Mutating a helical minibinder against an HNH endonuclease

A glutamate wedged between cysteines on a loop marked this site on the target, an HNH endonuclease from Halobacteria. More acidic residues lay along the loop and on two nearby helices. Every structure and binding effect described here was inferred by computation, and none was observed in an experiment.

The target sequence was: MGSWNAAKEAAGLETYYAGEFGGSDIEPKPDDVDIPEDTDWESLSGNQRWYYKNRQREIDRKEDRRARLRYWLHTYKGEECACERCGEDRPATLDFHHTGEKTMGISRMVVRGFSRDSILAEIAECEVLCANCHREEHYVVPDEPPSQG

The starting binder, 71 residues long, was: PPPAEIRRQIARVERRIRKKRRIVPRIRREIEAARRGGNPSLADVLEKILRRAERVLRAVQEELRQYLASL

Computed backbone of the complex, before any changes:
């Protein structure tokens, strides 16, 4: 719902109810709506006021979607995942690591709001490792220092 | 290695096997649900995940056999 087309459609609806009837009766700016510092709320058109109100709703909607995806991923880890090398299964310790060419990390897909089916498709390209096993995979044993003498 | 260490490793591997033995049937049920719901793309993804889980299980079972042979 973050496209310009969606914002334009919502602007039309808000203008129909607010701007059409309330040319002189402008509702006060809601406390949770931000506008530029040098902009006067009463000087905005009904379409412009709707745009700023809808922008906050879109931000909230995206945040809710991310929260739901994070919780879903946590549950998925606990119910369907364990470290493939040591068996650790506490969700907080598990990450998904690509076994081939990397395209996008799972945490990034969650932040971007990808569908659960798309995230599962990317998980299918991953190995599940706990933090300890992952760190060990990349650890290089230091060279033994030369003997003195 | 001492037998006590081998027995500890056996216990760890058995725990890993039990976890995978619970997970595999769950994935199979999810595949069937995806097929009944008309979502073959999801079913194909889940089948790939299932094949990896089955590979891991077989590898852990082989690891167990090796520890048992070391007693």
């Amino acid at each position: 719902m973050g496209s310009w087309n969606a914002a334009k459609e919502a602007a039309g609806l808000e203008t129909y109810y607010a701007g059409e009837f309330g040319g002189s009766d402008i509702e006060p700016k809601p406390d949770d709506v931000d506008i530029p510092e040098d902009t006067d709320w009463e000087s905005l058109s009904g379409n412009q006021r709707w745009y700023y109100k809808n922008r906050q709703r879109e931000i909230d909607r995206k945040e809710d979607r991310r929260a739901r995806l994070r919780y879903w991923l946590h549950t998925y880890k606990g119910e369907e995942c364990a470290c493939e090398r040591c068996g650790e299964d506490r969700p907080a310790t598990l990450d998904f690591h690509h076994t081939g060419e990397k395209t996008m990390g799972i945490s990034r897909m969650v932040v971007r709001g990808f569908s659960r089916d798309s995230i599962l498709a990317e998980i299918a390209e991953c190995e599940v490792l706990c933090a300890n096993c992952h760190r060990e995979e990349h650890y290089v044993v230091p060279d033994e220092p030369p003997s003195q003498g | 290695p001492p037998p006590a260490e081998i027995r500890r490793q056996i216990a760890r591997v058995e725990r890993r096997i039990r976890k995978k033995r619970r997970i595999v049937p769950r994935i199979r049920r999810e595949i069937e649900a995806a097929r009944r719901g008309g979502n073959p793309s999801l079913a194909d993804v889940l089948e790939k995940i299932l094949r990896r889980a089955e590979r891991v299980l077989r590898a852990v079972q082989e690891e167990l056999r090796q520890y048992l042979a070391s007693l």

That glutamate was the target's E84. The binder's second helix lay against it and along the target helix from D117 to E125, while its first helix faced the stretch from G78 to D89. All mutations were in the binder, and every residue numbered above 71 belongs to the target.

The first mutant combined I27->V, L42->M, V45->E and K48->Y. I27 had grazed target E80, L42 had rested on D117, V45 had covered L120 and A121, and K48 had lain on A124 while pairing with E125. The predicted loss was large. No reliable binding pose emerged, perhaps because a carboxylate faced a nonpolar patch just as a salt bridge was removed.

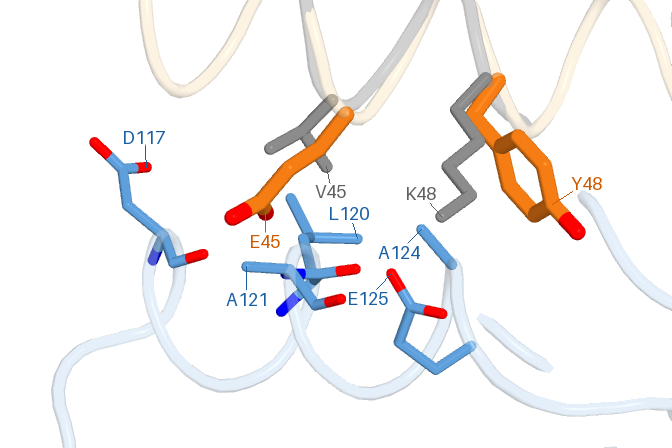
V45->E and K48->Y are overlaid on the earlier pose near target L120, A121 and E125, with old side chains gray, new ones orange and target residues blue. Dashes in these pictures mark polar contacts in a single prediction; a bond that most other predictions lack is treated as absent in the text.

The next mutant, also made from the start, carried I23->A, R28->K, R52->K and V60->Y. I23 had leaned on target E80, and R52 had lain against E84 while hydrogen bonding to the C126 backbone. R28 and V60 had no lasting contacts. This set was predicted to be beneficial and became the best design so far.

K52 kept the arginine's contacts, adding a salt bridge to E84 and a hydrogen bond to the A124 backbone. Y60 settled against G87 and bonded to its backbone, which glycine leaves accessible, while A23 only brushed E79 and E80. The binder's R15 and R16 gained salt bridges to D89 and E88, respectively. Any of these changes may have helped.

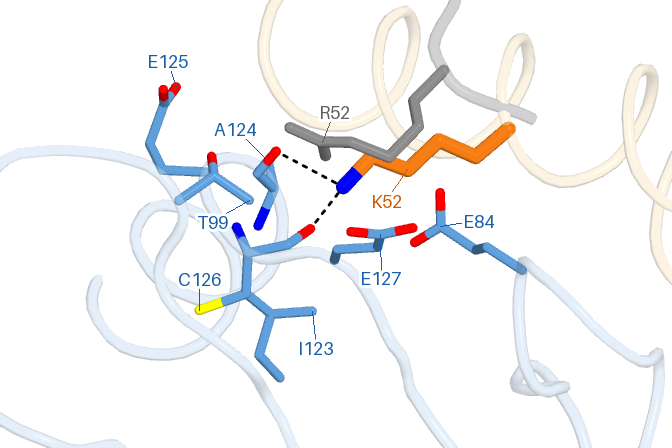
R52->K is shown with target E84, A124 and C126.

Onto that design went K20->Q, V45->T, I49->L and K52->M. K20 had bonded to the backbone of target E80, V45 and I49 had covered L120, A121 and A124, and K52 had linked E84 with A124 and C126. The combination was predicted to be strongly deleterious. The binder could not be placed with confidence, possibly because methionine cannot make the polar bonds of lysine's amino group.

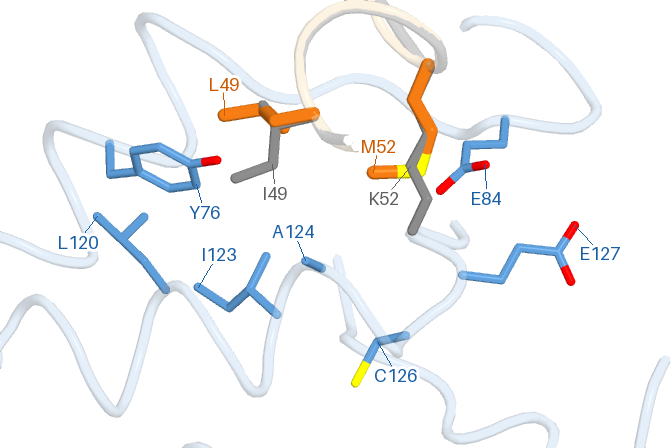
K52->M and I49->L are overlaid on the earlier pose near target E84, A124 and C126.

Another mutant paired R16->L with Y60->V. R16 had formed salt bridges with target E88 and D89, and both old residues had hydrogen bonded to the G87 backbone. A large predicted loss followed. L16 rested on A82 and G87 without polar bonds, and V60 made no stable contact, suggesting a looser hold on the loop.

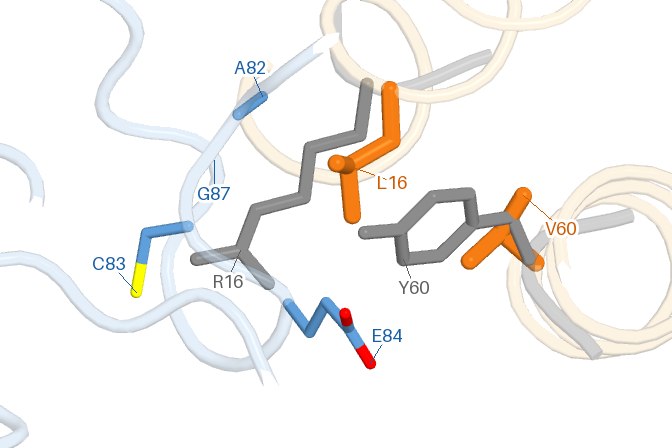
R16->L and Y60->V appear near target A82 and G87, with the old binder overlaid on the new pose.

R15->S and R26->K came next. R15 had paired with target D89, and R26 with E79 and E80. The mutant was predicted to be deleterious. K26 kept both salt bridges whereas S15 lost touch with the target, so the missing bridge to D89 was a plausible cause, though it was not tested alone.

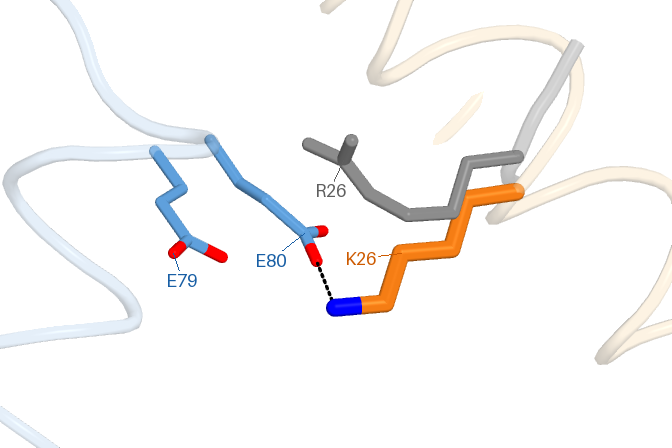
R26->K is shown with target E79 and E80.

I27->T and I49->L replaced two isoleucines, the first skimming target E80 and the second resting on A124. The result was a predicted gain, and this became the best design so far. T27 still only skimmed E80, but L49 reached I123 as well as A124. Leucine branches farther from the backbone and may have fitted this nonpolar patch better, although threonine could also have contributed.

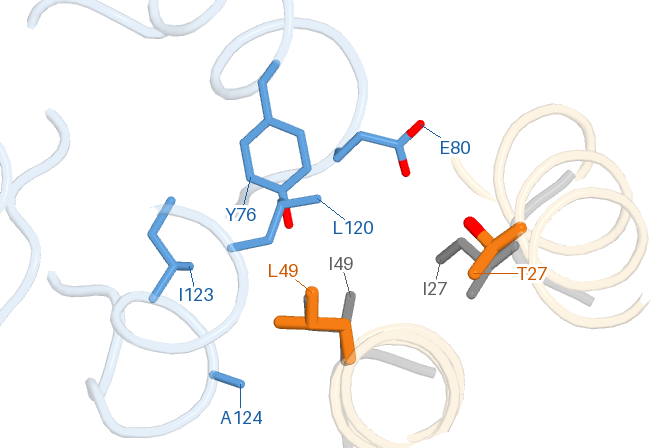
I49->L and I27->T are shown with target E80, I123 and A124.

With those mutations retained, the next mutant added R16->Q, L46->A, K52->P and Y60->R. R16 and Y60 had held the target loop around G87, L46 had grazed L120, and K52 had bonded to E84, A124 and C126. The effect was predicted to be severely deleterious. No dependable pose was found. Proline may have distorted the second helix, besides removing the lysine's bonds.

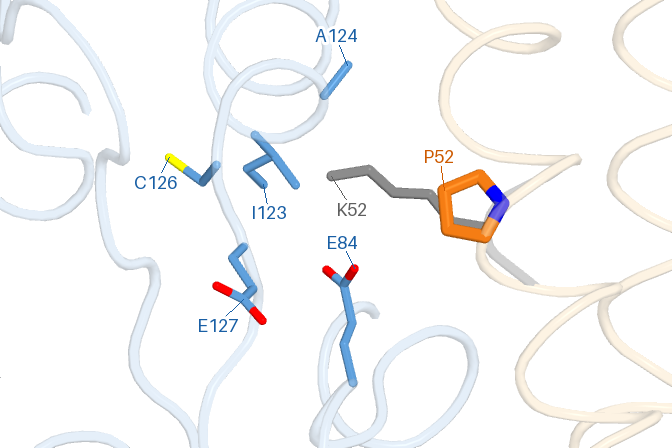
K52->P is overlaid on the earlier pose near target E84, A124 and C126.

R16->I, K19->R, L49->P and K52->E were tried together. R16 and K19 had both paired with target D89, L49 had covered I123 and A124, and K52 had paired with E84. They brought a large predicted loss and left the binder's position uncertain. A proline within the helix and a glutamate facing E84 were both likely liabilities.

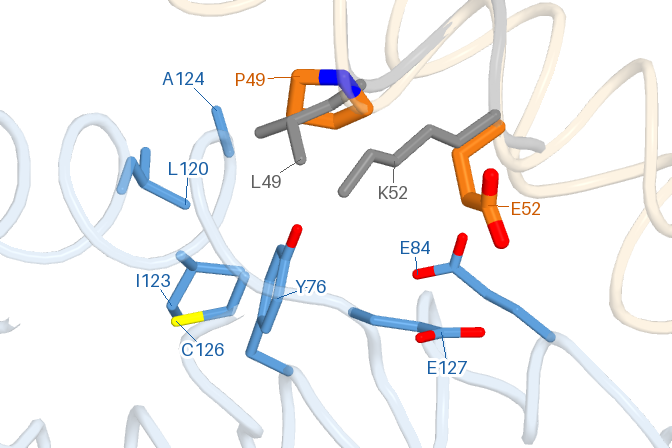
K52->E and L49->P are overlaid on the earlier pose near target E84, I123 and A124.

Then came R16->V and L49->I, where the arginine had engaged target G87, E88 and D89, and the leucine I123 and A124. This pair was predicted to be strongly deleterious. V16 merely lay against A82 and G87, I49 no longer reached I123, and the binder's K52 lost its bond to A124. Both helices therefore seemed to have given up useful contacts.

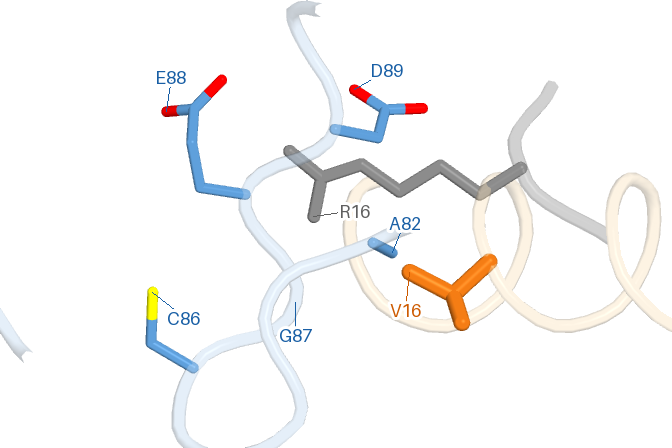
R16->V is shown with target A82, G87, E88 and D89.

The following mutant held V13->T, R16->Q, K20->Q and Y60->Q. V13 had no regular partner, R16 had bridged to target E88 and D89, and K20 and Y60 had bonded to the backbones of E80 and G87. The predicted loss was heavy. Q60 preserved the G87 contacts, but Q16 only leaned on D89, and neither T13 nor Q20 held the target. That pointed tentatively to positions 16 and 20.

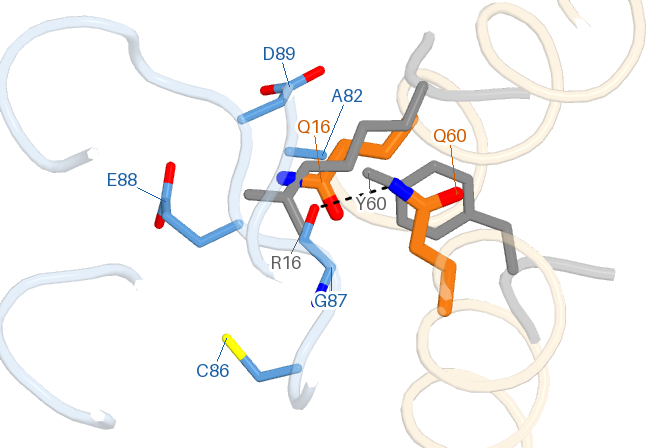
R16->Q and Y60->Q are shown with target G87, E88 and D89.

R16->H and K20->A changed the arginine on the target's G87 to D89 stretch and the lysine on its E80 backbone. Together they were predicted to be highly deleterious. The complex had no convincing arrangement, perhaps because the shorter side chains could not reach those partners.

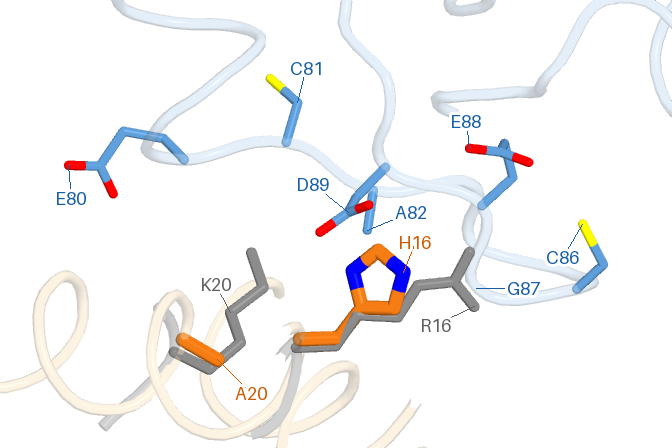
R16->H and K20->A are overlaid on the earlier pose near target E80, G87 and D89.

On the second helix, L49->Y and K52->Y replaced the leucine on target I123 and A124 and the lysine between E84 and C126. The outcome was a large predicted loss, with no trustworthy pose. Two aromatic rings may have been too bulky here, and neither could replace the salt bridge.

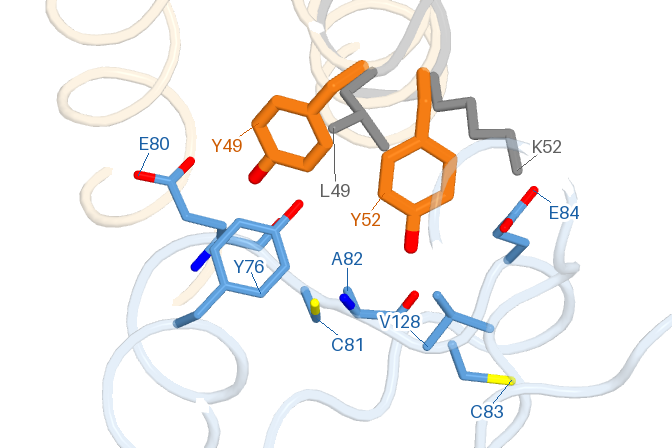
K52->Y and L49->Y are overlaid on the earlier pose near target Y76, A82 and E84.

R16->E and Y60->N altered the two residues bonded to target G87, of which R16 had also paired with E88 and D89. The mutant was predicted to be deleterious. E16 lay against A82 and the like-charged D89, N60 made no lasting contact, and the binder's N39 regained a hydrogen bond to D117. This charge reversal fared less badly than the mutants with neutral residues at 16, which the contacts did not readily explain.

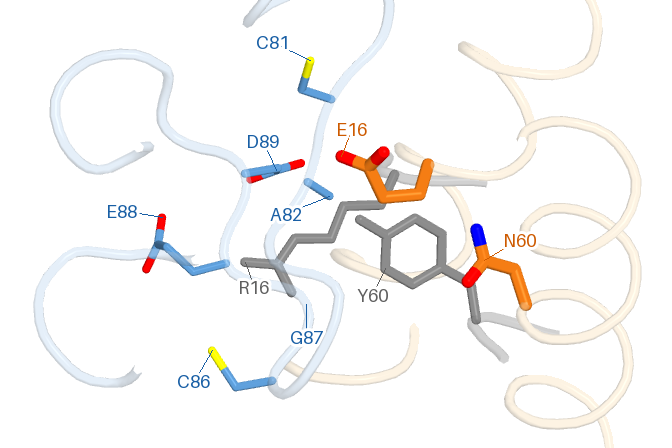
R16->E and Y60->N are shown with target A82, G87 and D89.

Next were R26->Q and L42->A. In the best design so far, R26 paired with target E80 and L42 rested on D117. A steep predicted loss resulted, and the binder's placement was unresolved. Removing a charge from one helix and shrinking a contact on the other may have loosened this end of the interface.

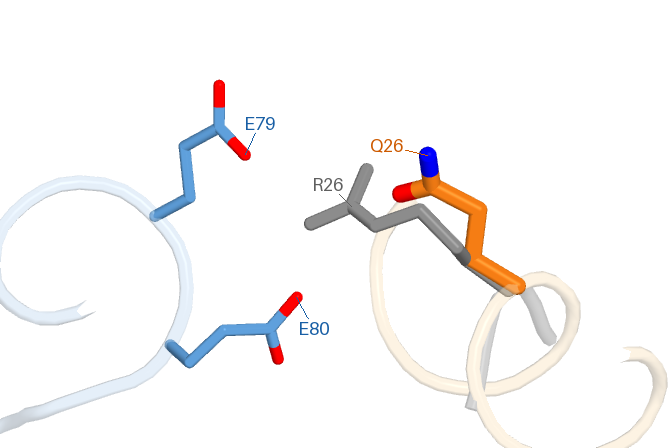
R26->Q is overlaid on the earlier pose near target E79 and E80.

R26->K and L42->Q changed the same partners of target E80 and D117. This mutant was predicted to be strongly deleterious, again without a reliable pose. Since lysine at 26 had earlier kept its salt bridges, suspicion fell on the loss of leucine, though that earlier mutant was also a predicted loss.

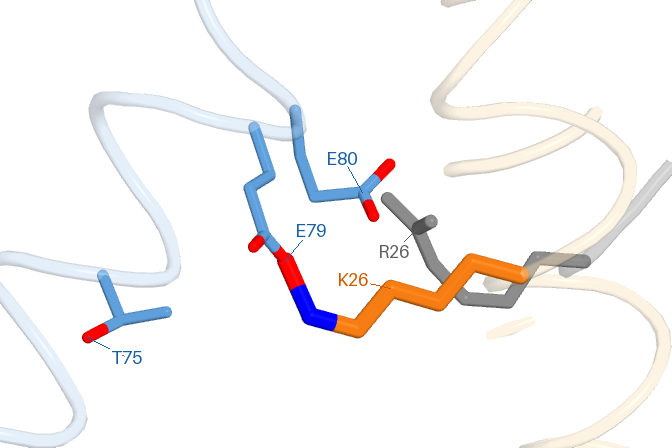
R26->K is shown with target T75, E79 and E80.

Another mutant combined A23->G, R26->Y, T27->I and L49->H. A23 had brushed target E79 and E80, T27 had grazed E80, R26 had paired with it, and L49 had covered I123 and A124. The predicted loss was large, and no clear pose emerged. Glycine may have weakened the helix, while tyrosine removed a charge and histidine brought polarity to a nonpolar patch.

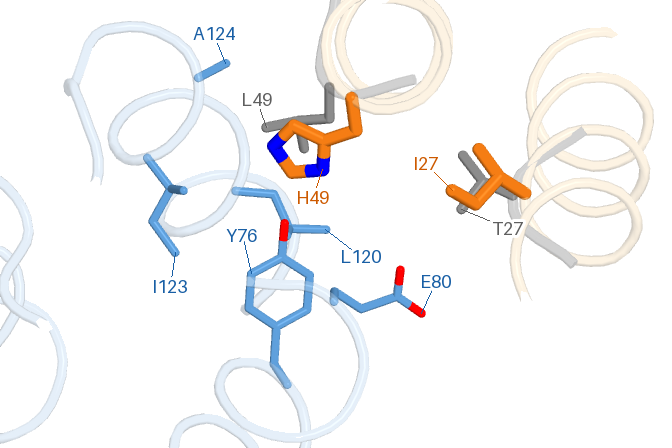
L49->H and T27->I are overlaid on the earlier pose near target E80, I123 and A124.

R16->M and Y60->F returned to the two residues on the backbone of target G87, including the arginine paired with E88 and D89. They were predicted to be highly deleterious. M16 lay on A82 and G87, and F60 on C86 and G87, but neither made polar bonds. Nonpolar contact with the loop was apparently a poor substitute.

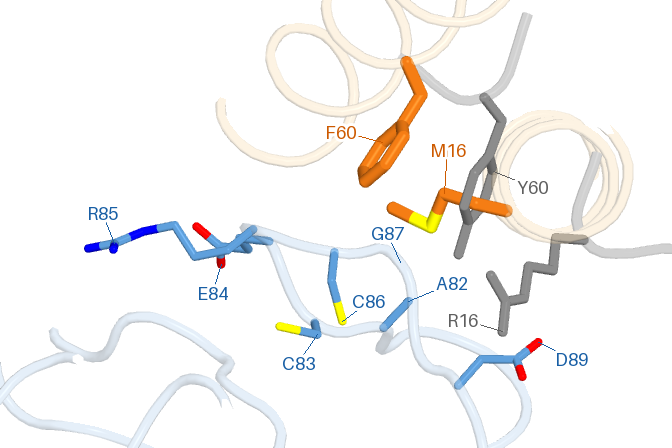
Y60->F and R16->M are shown with target A82, C86 and G87.

K19->N was paired with R26->K. K19 had bonded to the backbone of target G78 and formed a salt bridge with D89, while R26 had bridged to E80. This gave a large predicted loss, with the pose left in doubt. Asparagine was probably too short to span G78 and D89, and it lacked the charge, but its effect was not isolated.

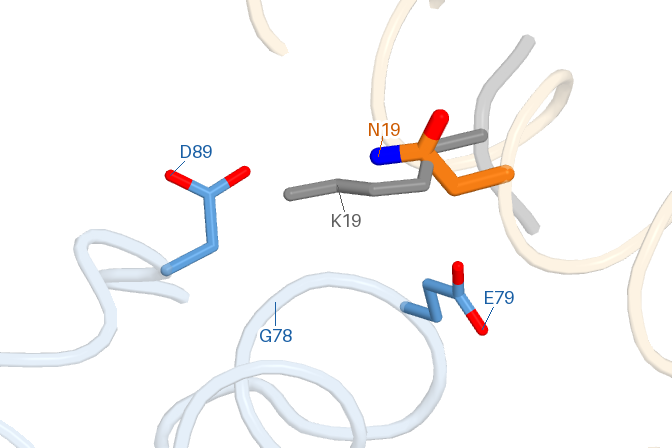
K19->N is shown with target G78, E79 and D89.

The best design overall carried I23->A, R28->K, R52->K and V60->Y, together with I27->T and I49->L. It represented a large predicted gain over the start, and its interface was modelled with confidence.

Its sequence was: PPPAEIRRQIARVERRIRKKRRAVPRTKREIEAARRGGNPSLADVLEKLLRKAERVLRAYQEELRQYLASL

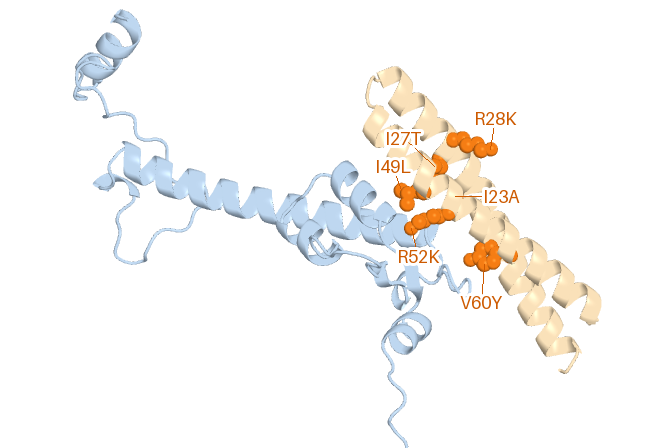
The final complex is shown with the target pale blue, the binder pale orange and the side chains that differ from the start as orange spheres.

Against this target, the predictions favored long, positively charged side chains that could reach both carboxylates and backbone oxygens. On the binder's first helix, that meant arginine at 16 for target G87, E88 and D89, lysine at 19 for G78 and D89, and K20 and R26 for E80. On the second, it meant lysine at 52 for E84, A124 and C126, K48 for E125, and a hydrogen bonding tyrosine at 60 for G87. Aliphatic side chains at 42, 45 and 49 covered the target helix from D117 to A124, with leucine at 49 reaching I123.

The predictions disfavored mutants that replaced R16 or K52, shortened K19 or K20, put acidic residues into the interface, placed proline in the second helix, or set a ring at 49. Because the mutations always came in groups, these preferences were better supported as a pattern than at any single position.